A phenylalanine on a loop of the NTF2-related export protein from Mortierellaceae marks the site considered here, where that loop meets a neighboring helix. This protein is the target, and the binder is an antibody Fv.

Target sequence: MSDPLRAHIEIAATAADQFMNVYYNLHDTKREFLGRLYRDSSAILWNGNAYSGVKPFSEFIEKLPKSEHTVECYDAHPLPTADPNGAASLILNVSGTVQYKNEKSKRVFSQCFVLSMEGTSGTFYIWSDCFRFV

Starting binder: VH: QVQLVQSGAEVKKPGASVKVSCKASGYTSTYYEINWMRQAPGQGLEWMGWIRIANGETTYADKFQGRVTFTLDTSISTAYMELSRLRSDDTAVYYCARAHVRRKAFEYWGQGTLVTVSS VL: DVVMTQSPLSLPVTLGQPASISCRSSQSPGKEFVFIRLHWYLQKPGQSPQLLIYLISNRFSGVPDRFSGSGSGTDFTLKISRVEAEDVGVYYCMQDYRGISTFGQGTKLEIK

Here is the predicted structure of the unmutated complex.
Amino acid sequence: MSDPLRAHIEIAATAADQFMNVYYNLHDTKREFLGRLYRDSSAILWNGNAYSGVKPFSEFIEKLPKSEHTVECYDAHPLPTADPNGAASLILNVSGTVQYKNEKSKRVFSQCFVLSMEGTSGTFYIWSDCFRFV
Amino acid sequence: QVQLVQSGAEVKKPGASVKVSCKASGYTSTYYEINWMRQAPGQGLEWMGWIRIANGETTYADKFQGRVTFTLDTSISTAYMELSRLRSDDTAVYYCARAHVRRKAFEYWGQGTLVTVSS
Amino acid sequence: DVVMTQSPLSLPVTLGQPASISCRSSQSPGKEFVFIRLHWYLQKPGQSPQLLIYLISNRFSGVPDRFSGSGSGTDFTLKISRVEAEDVGVYYCMQDYRGISTFGQGTKLEIK
Repeated sequence: MSDPLRAHIEIAATAADQFMNVYYNLHDTKREFLGRLYRDSSAILWNGNAYSGVKPFSEFIEKLPKSEHTVECYDAHPLPTADPNGAASLILNVSGTVQYKNEKSKRVFSQCFVLSMEGTSGTFYIWSDCFRFV
Repeated sequence: QVQLVQSGAEVKKPGASVKVSCKASGYTSTYYEINWMRQAPGQGLEWMGWIRIANGETTYADKFQGRVTFTLDTSISTAYMELSRLRSDDTAVYYCARAHVRRKAFEYWGQGTLVTVSS
Repeated sequence: DVVMTQSPLSLPVTLGQPASISCRSSQSPGKEFVFIRLHWYLQKPGQSPQLLIYLISNRFSGVPDRFSGSGSGTDFTLKISRVEAEDVGVYYCMQDYRGISTFGQGTKLEIK
């Protein structure tokens, strides 16, 4: 494996680990700030319902009951890029359960993110988010 | 094997400039950048900035902005650091190091160049 | 302006015993997602620095497996499971954030 390709894999793994330390904790305990991870251009699909723009999605998410997510596993892999100095992107697949307040059973979920780096700065945002109860 | 070989030690008077070279041998590609550091006698490491091999883009640490210039001569695989308006507290060993632009880890370092600034 | 604070600054260790070095970033992790690249270097007496651990926990080529890195948020740790004589030197952590690199003050490891 060439060093440039290895670096992409290593960056994807590192970024995924750090994102996973933030995303569900933010969703569960500081949901009003979750929208900061998104952009108006983000492609969002929640149980088959598309949302366009951070504001409509944030309004929807804030109406959900208080949640407690438990991540069972996740995998990350870089997406191909032609430009070594351009933005990096990665795909992040997450599986787990979520417990909503006043529900007796946990729900199984699957969530796929595409994260994209703003330039080469090392700051990532959610380019795409696909969430589904399984 | 990647090696970085720097130019020899220099003695300068205050107000002068110094230009340190850093020649890379072995594999080098557009995925890399050259970072510059210095270390004053008995002190820790201090980052000065980087230059990207692909396009010559630079970033300088705020402390050195306006006094330092990084350049490349890709035909001879050599990076240069020029520090102007030298002061006695610029006395240090200056290092170059190669980093992958995404990892930003300094994987290979030059041997260092002592620059002494004295009256 | 990120400040990296290492602890301890001086670390005398008995041969064969473990050693641990902490590194803390002044960057606040609580307001936004911030991707942090964190690395560890060793400068042996009279030598240039050398890379030990990159991206928090990856050992660089040729680094013995007695060295390990861990951490998250703003708190990072380098561990040496059994200190050997060749491990003497000054250890630096370094954070890269948005293209700006910042070294810690260094931790001098000595055999007592």

All structures and outcomes here are computed predictions, and none comes from an assay. Numbering runs sequentially along each chain.

At the start, light-chain Phe33 and Phe35 lie against that phenylalanine, target Phe124, while heavy-chain Arg103 forms salt bridges with target Asp3 and Glu10. Each round alters the incumbent, the best design so far.

In round 1, light-chain Arg98→Ala behaves in the model as a binder equivalent to the incumbent. This CDR-L3 residue stops packing against target Ser121 but keeps their backbone hydrogen bond, which suggests that the long side chain adds little. The starting design stays.

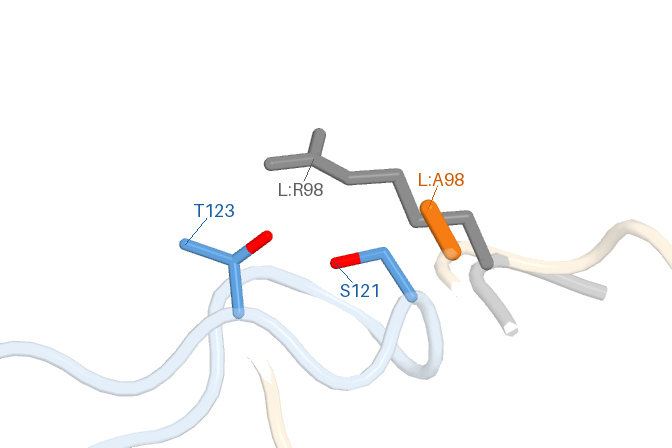
Light-chain Arg98→Ala beside target Ser121 and Thr123, with the old side chain gray, the new one orange and target residues blue. These views use one predicted model apiece and draw its polar contacts as dashes; the text follows the consensus of the predictions, so the two can differ.

Round 2 alters the binder by heavy-chain Thr30→His + light-chain Phe33→Asn, and its predicted grip stays about as it was. In CDR-L1, asparagine trades the ring's packing on target Gln18, Phe19 and Phe124 for a hydrogen bond to Thr123. In CDR-H1, histidine rests on target Pro84, which threonine only grazes. Gains may offset losses, but the two effects cannot be separated. Neither substitution is kept.

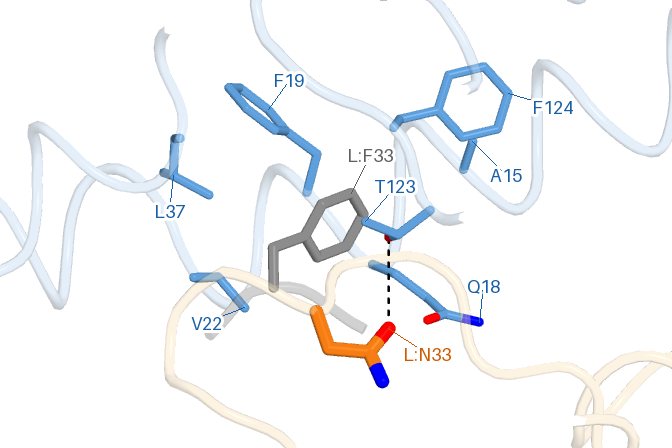
Light-chain Phe33→Asn among target Gln18, Phe19, Thr123 and Phe124.

The complex bearing heavy-chain Tyr27→Arg, in round 3, is likely no different in strength from the incumbent's. The CDR-H1 tyrosine only brushes target Pro4 and arginine finds no lasting partner, so the position appears peripheral. Tyrosine remains.

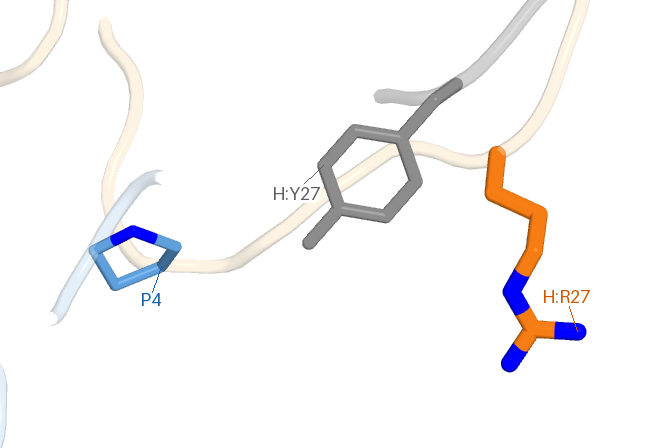
Heavy-chain Tyr27→Arg near target Pro4.

In round 4, the model says that light-chain Val34→Thr strengthens the interface. Valine, in CDR-L1, hardly reaches target Gln18, whereas threonine packs against target Gly122 and Thr123 and hydrogen-bonds to the latter. Light-chain Phe33 also gains contact with target Val22. Threonine offers a hydroxyl within nearly the same shape as valine, which plausibly suits the polar loop. This variant becomes the incumbent.

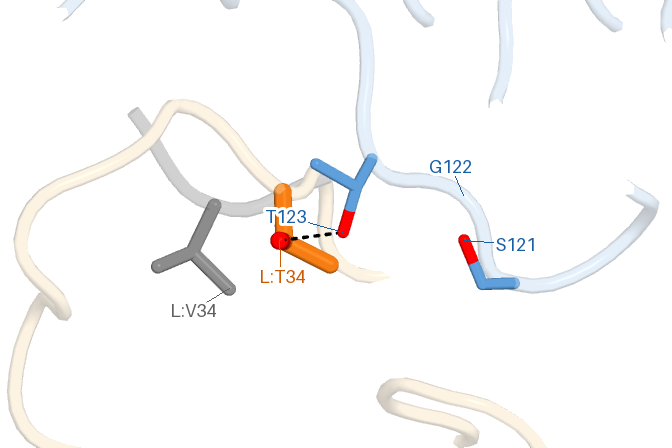
Light-chain Val34→Thr beside target Ser121, Gly122 and Thr123.

Round 5 enters heavy-chain Thr30→Val + light-chain Thr34→Tyr, a predicted regression. Heavy-chain position 30 exchanges a backbone hydrogen bond to target Asn85 for packing on Pro84. The light-chain tyrosine loses the bond to target Thr123 and merely skims Gln18 and Gly122. Its hydroxyl may sit too far out to replace threonine's, though either substitution could be responsible. Both are dropped.

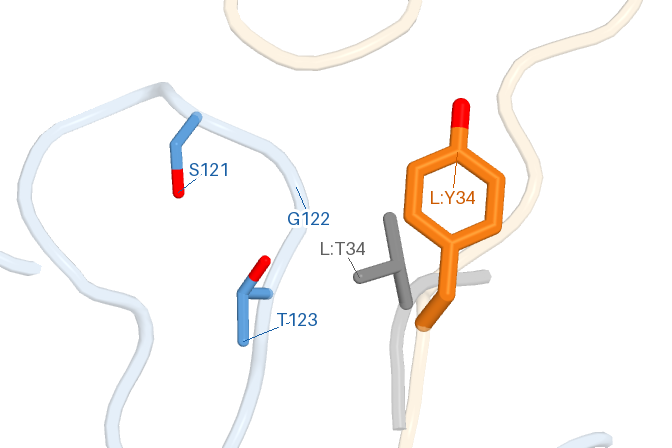
Light-chain Thr34→Tyr beside target Ser121, Gly122 and Thr123.

All told, the light-chain Gly99→Arg variant of round 6 is predicted to bind far more weakly. Neither residue makes much contact from this CDR-L3 position, but heavy-chain Val101 leaves target Thr120 and light-chain Phe33 leaves target Val22. Local contacts do not explain so large a loss; perhaps the loop needs glycine's small size or backbone freedom. Glycine stays.

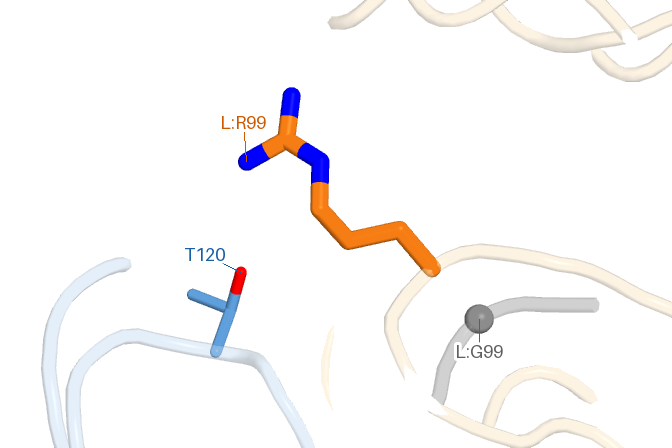
Light-chain Gly99→Arg near target Thr120.

In round 7, light-chain Thr34→Glu behaves in the model as a severely compromised binder and is set aside. The variant cannot be placed reliably on the target, so its contacts are unknown. A longer, charged side chain presumably cannot reproduce threonine's close fit against target Gly122 and Thr123.

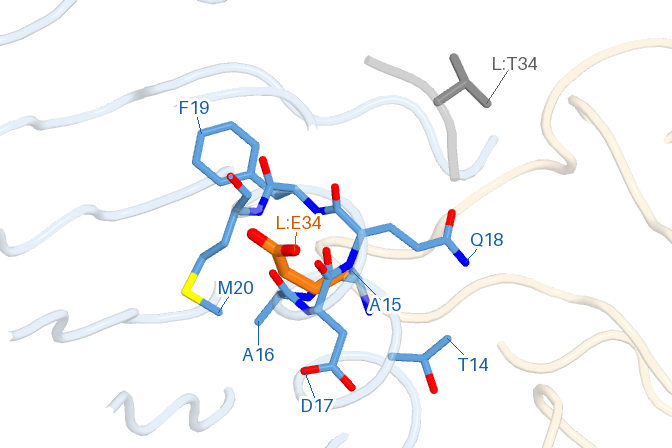
Light-chain Thr34→Glu, laid onto the earlier design's pose, with target residues Thr14 through Met20.

Round 8 alters the binder by light-chain Lys31→Asp, and its predicted grip loosens. Both residues lie against target Arg36 from CDR-L1, and aspartate adds a salt bridge to it. The contacts therefore do not explain the result, although exposed ion pairs often repay little of the cost of shedding water. Lysine is retained.

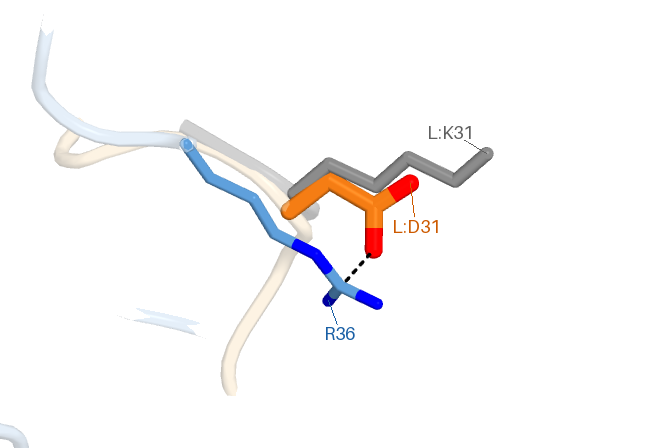
Light-chain Lys31→Asp beside target Arg36.

The complex bearing light-chain Phe33→Tyr + Thr34→Ser, in round 9, is likely far looser than the incumbent's. No dependable binding geometry emerges. Tyrosine adds a hydroxyl to a ring that lies among target Phe19, Val22 and Phe124, and serine removes a methyl group beside target Thr123. Either change could disturb the fit, and neither is carried forward.

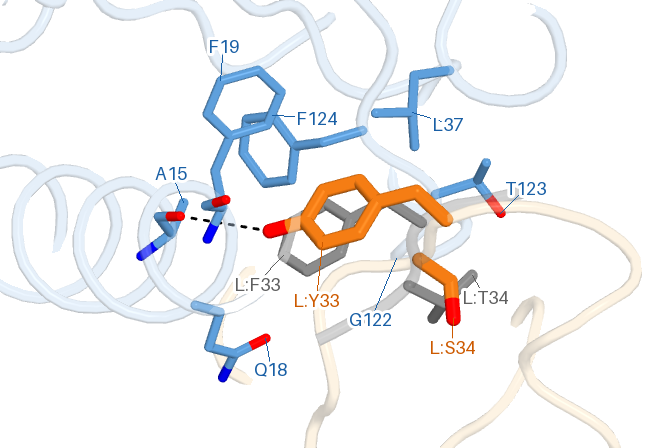
Light-chain Phe33→Tyr + Thr34→Ser with target Gln18, Phe19, Gly122, Thr123 and Phe124.

In round 10, the model says that light-chain Phe35→Arg greatly weakens the interface. This CDR-L1 phenylalanine nestles among target Ile11, Thr14, Ala15, Gln18, Gly122 and Phe124, while the arginine variant has no trustworthy placement. Burying a charge on this largely nonpolar surface is probably too costly. The incumbent stands.

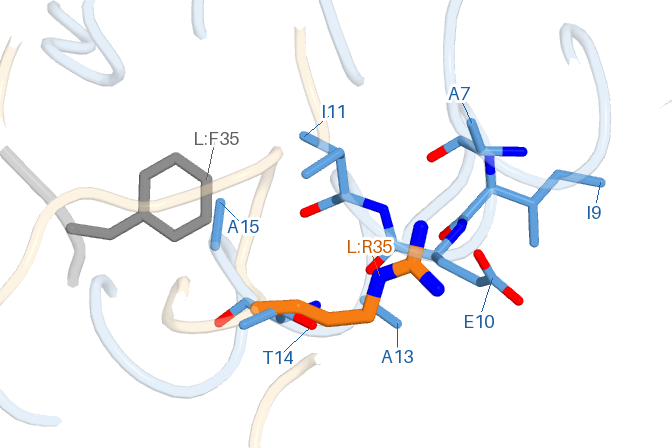
Light-chain Phe35→Arg, laid onto the earlier design's pose, near target Glu10, Ile11, Thr14 and Ala15.

Round 11 enters light-chain Phe33→Trp, a computed step down from the incumbent. Tryptophan keeps the packing on target Gln18, Phe19, Val22 and Phe124 and the backbone bond to Phe124, and it also reaches Ala15. However, light-chain Lys31 loses contact with target Arg36, so the larger ring may shift the binder's loop. It is not adopted.

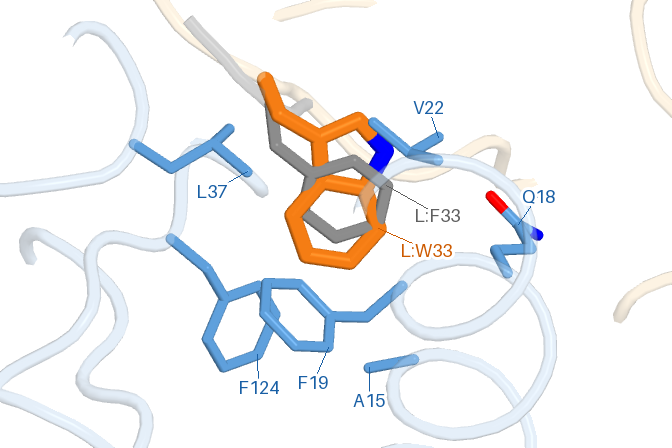
Light-chain Phe33→Trp among target Ala15, Gln18, Phe19, Val22 and Phe124.

On balance, the light-chain Phe33→Gln variant of round 12 is expected to bind more weakly. Glutamine gives up the ring's packing and the backbone bond to target Phe124, making only glancing contact with Val22 and Thr123. Light-chain Glu32 also loses its salt bridge to target Arg39. New hydrogen bonds elsewhere apparently fail to compensate, and phenylalanine stays.

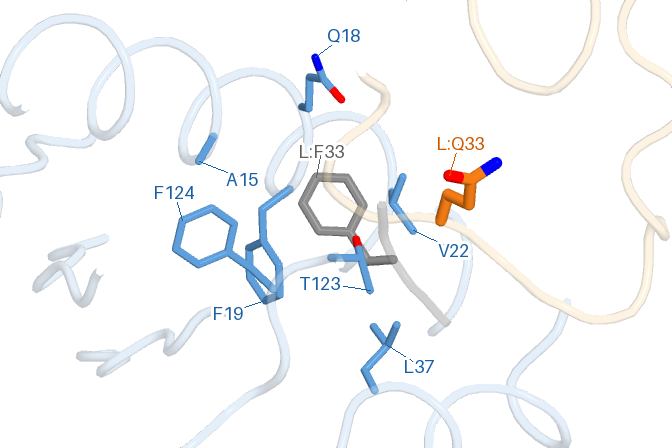
Light-chain Phe33→Gln among target Phe19, Val22, Thr123 and Phe124.

In round 13, light-chain Phe35→Leu behaves in the model as an improved binder and becomes the incumbent. Leucine touches the same target residues and keeps the backbone hydrogen bond to Gly122, although light-chain Thr34 no longer packs against that glycine. The contacts show no obvious gain; a smaller aliphatic group may simply fit between helix and loop with less strain.

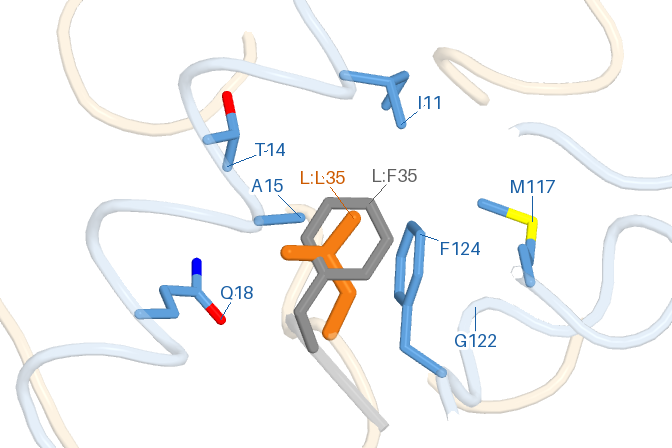
Light-chain Phe35→Leu among target Ile11, Thr14, Ala15, Gln18, Gly122 and Phe124.

Round 14 alters the binder by heavy-chain Arg102→Leu + light-chain Arg98→Gly, and its predicted grip tightens. In CDR-H3, arginine touches target Ala88 and hydrogen-bonds to the backbone of Asp83 and Gly86. Leucine instead settles against target His8, Ala88 and Met117, a patch that plausibly suits a nonpolar group. The light-chain glycine gives up hydrogen bonds to target Ser121 and Thr123, while light-chain Arg37 gains contact with target Ile11. Neither substitution can be credited alone, and both are kept.

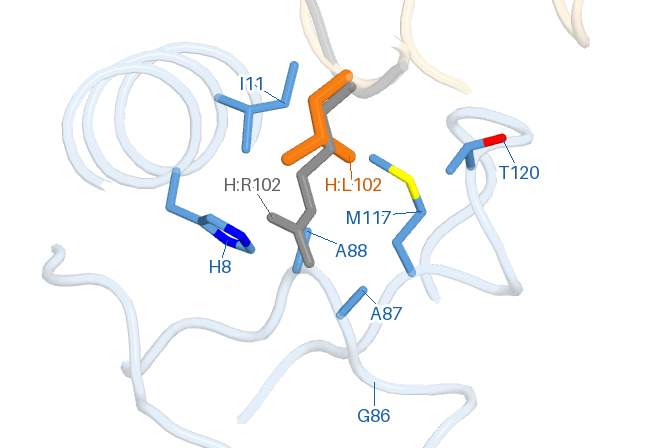
Heavy-chain Arg102→Leu near target His8, Gly86, Ala88 and Met117.

The best design overall thus carries heavy-chain Arg102→Leu with light-chain Val34→Thr + Phe35→Leu + Arg98→Gly. It is predicted to bind far better than the start, and its interface is modelled with confidence.

Final binder: VH: QVQLVQSGAEVKKPGASVKVSCKASGYTSTYYEINWMRQAPGQGLEWMGWIRIANGETTYADKFQGRVTFTLDTSISTAYMELSRLRSDDTAVYYCARAHVLRKAFEYWGQGTLVTVSS VL: DVVMTQSPLSLPVTLGQPASISCRSSQSPGKEFTLIRLHWYLQKPGQSPQLLIYLISNRFSGVPDRFSGSGSGTDFTLKISRVEAEDVGVYYCMQDYGGISTFGQGTKLEIK

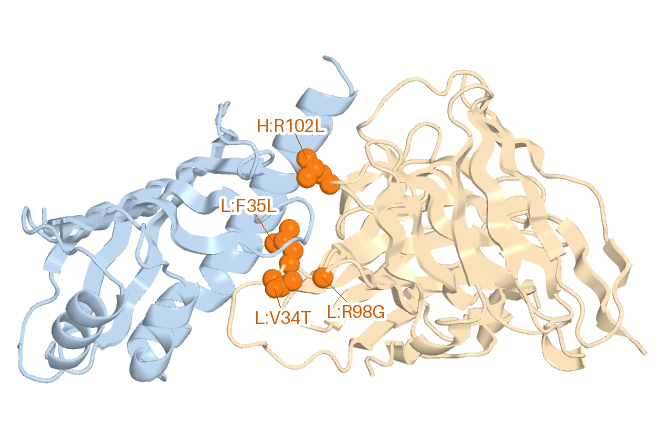
The whole final complex, with the target pale blue, the binder pale orange and side chains that differ from the start as orange spheres.

The predictions favor an interface built around light-chain positions 33 to 35, whose backbone pairs with target Gly122 and Phe124. Position 34 does best with threonine, compact and able to bond to target Thr123. With that threonine present, position 33 prefers phenylalanine to tryptophan or glutamine against target Phe19, Val22 and Phe124, although asparagine is tolerated in an earlier paired variant. Position 35 calls for a hydrophobic group beside target Ile11 and Ala15, with leucine ahead of phenylalanine. In the favored design, heavy-chain Arg103 pairs with target Asp3 and Glu10, and heavy-chain Leu102, assessed only alongside light-chain Gly98, covers target Ala88 and Met117.

On the light chain, the predictions weigh most heavily against glutamate at 34, arginine at 35 or 99, and tyrosine at 33 combined with serine at 34. They also favor lysine over aspartate at 31, despite the salt bridge that aspartate offers.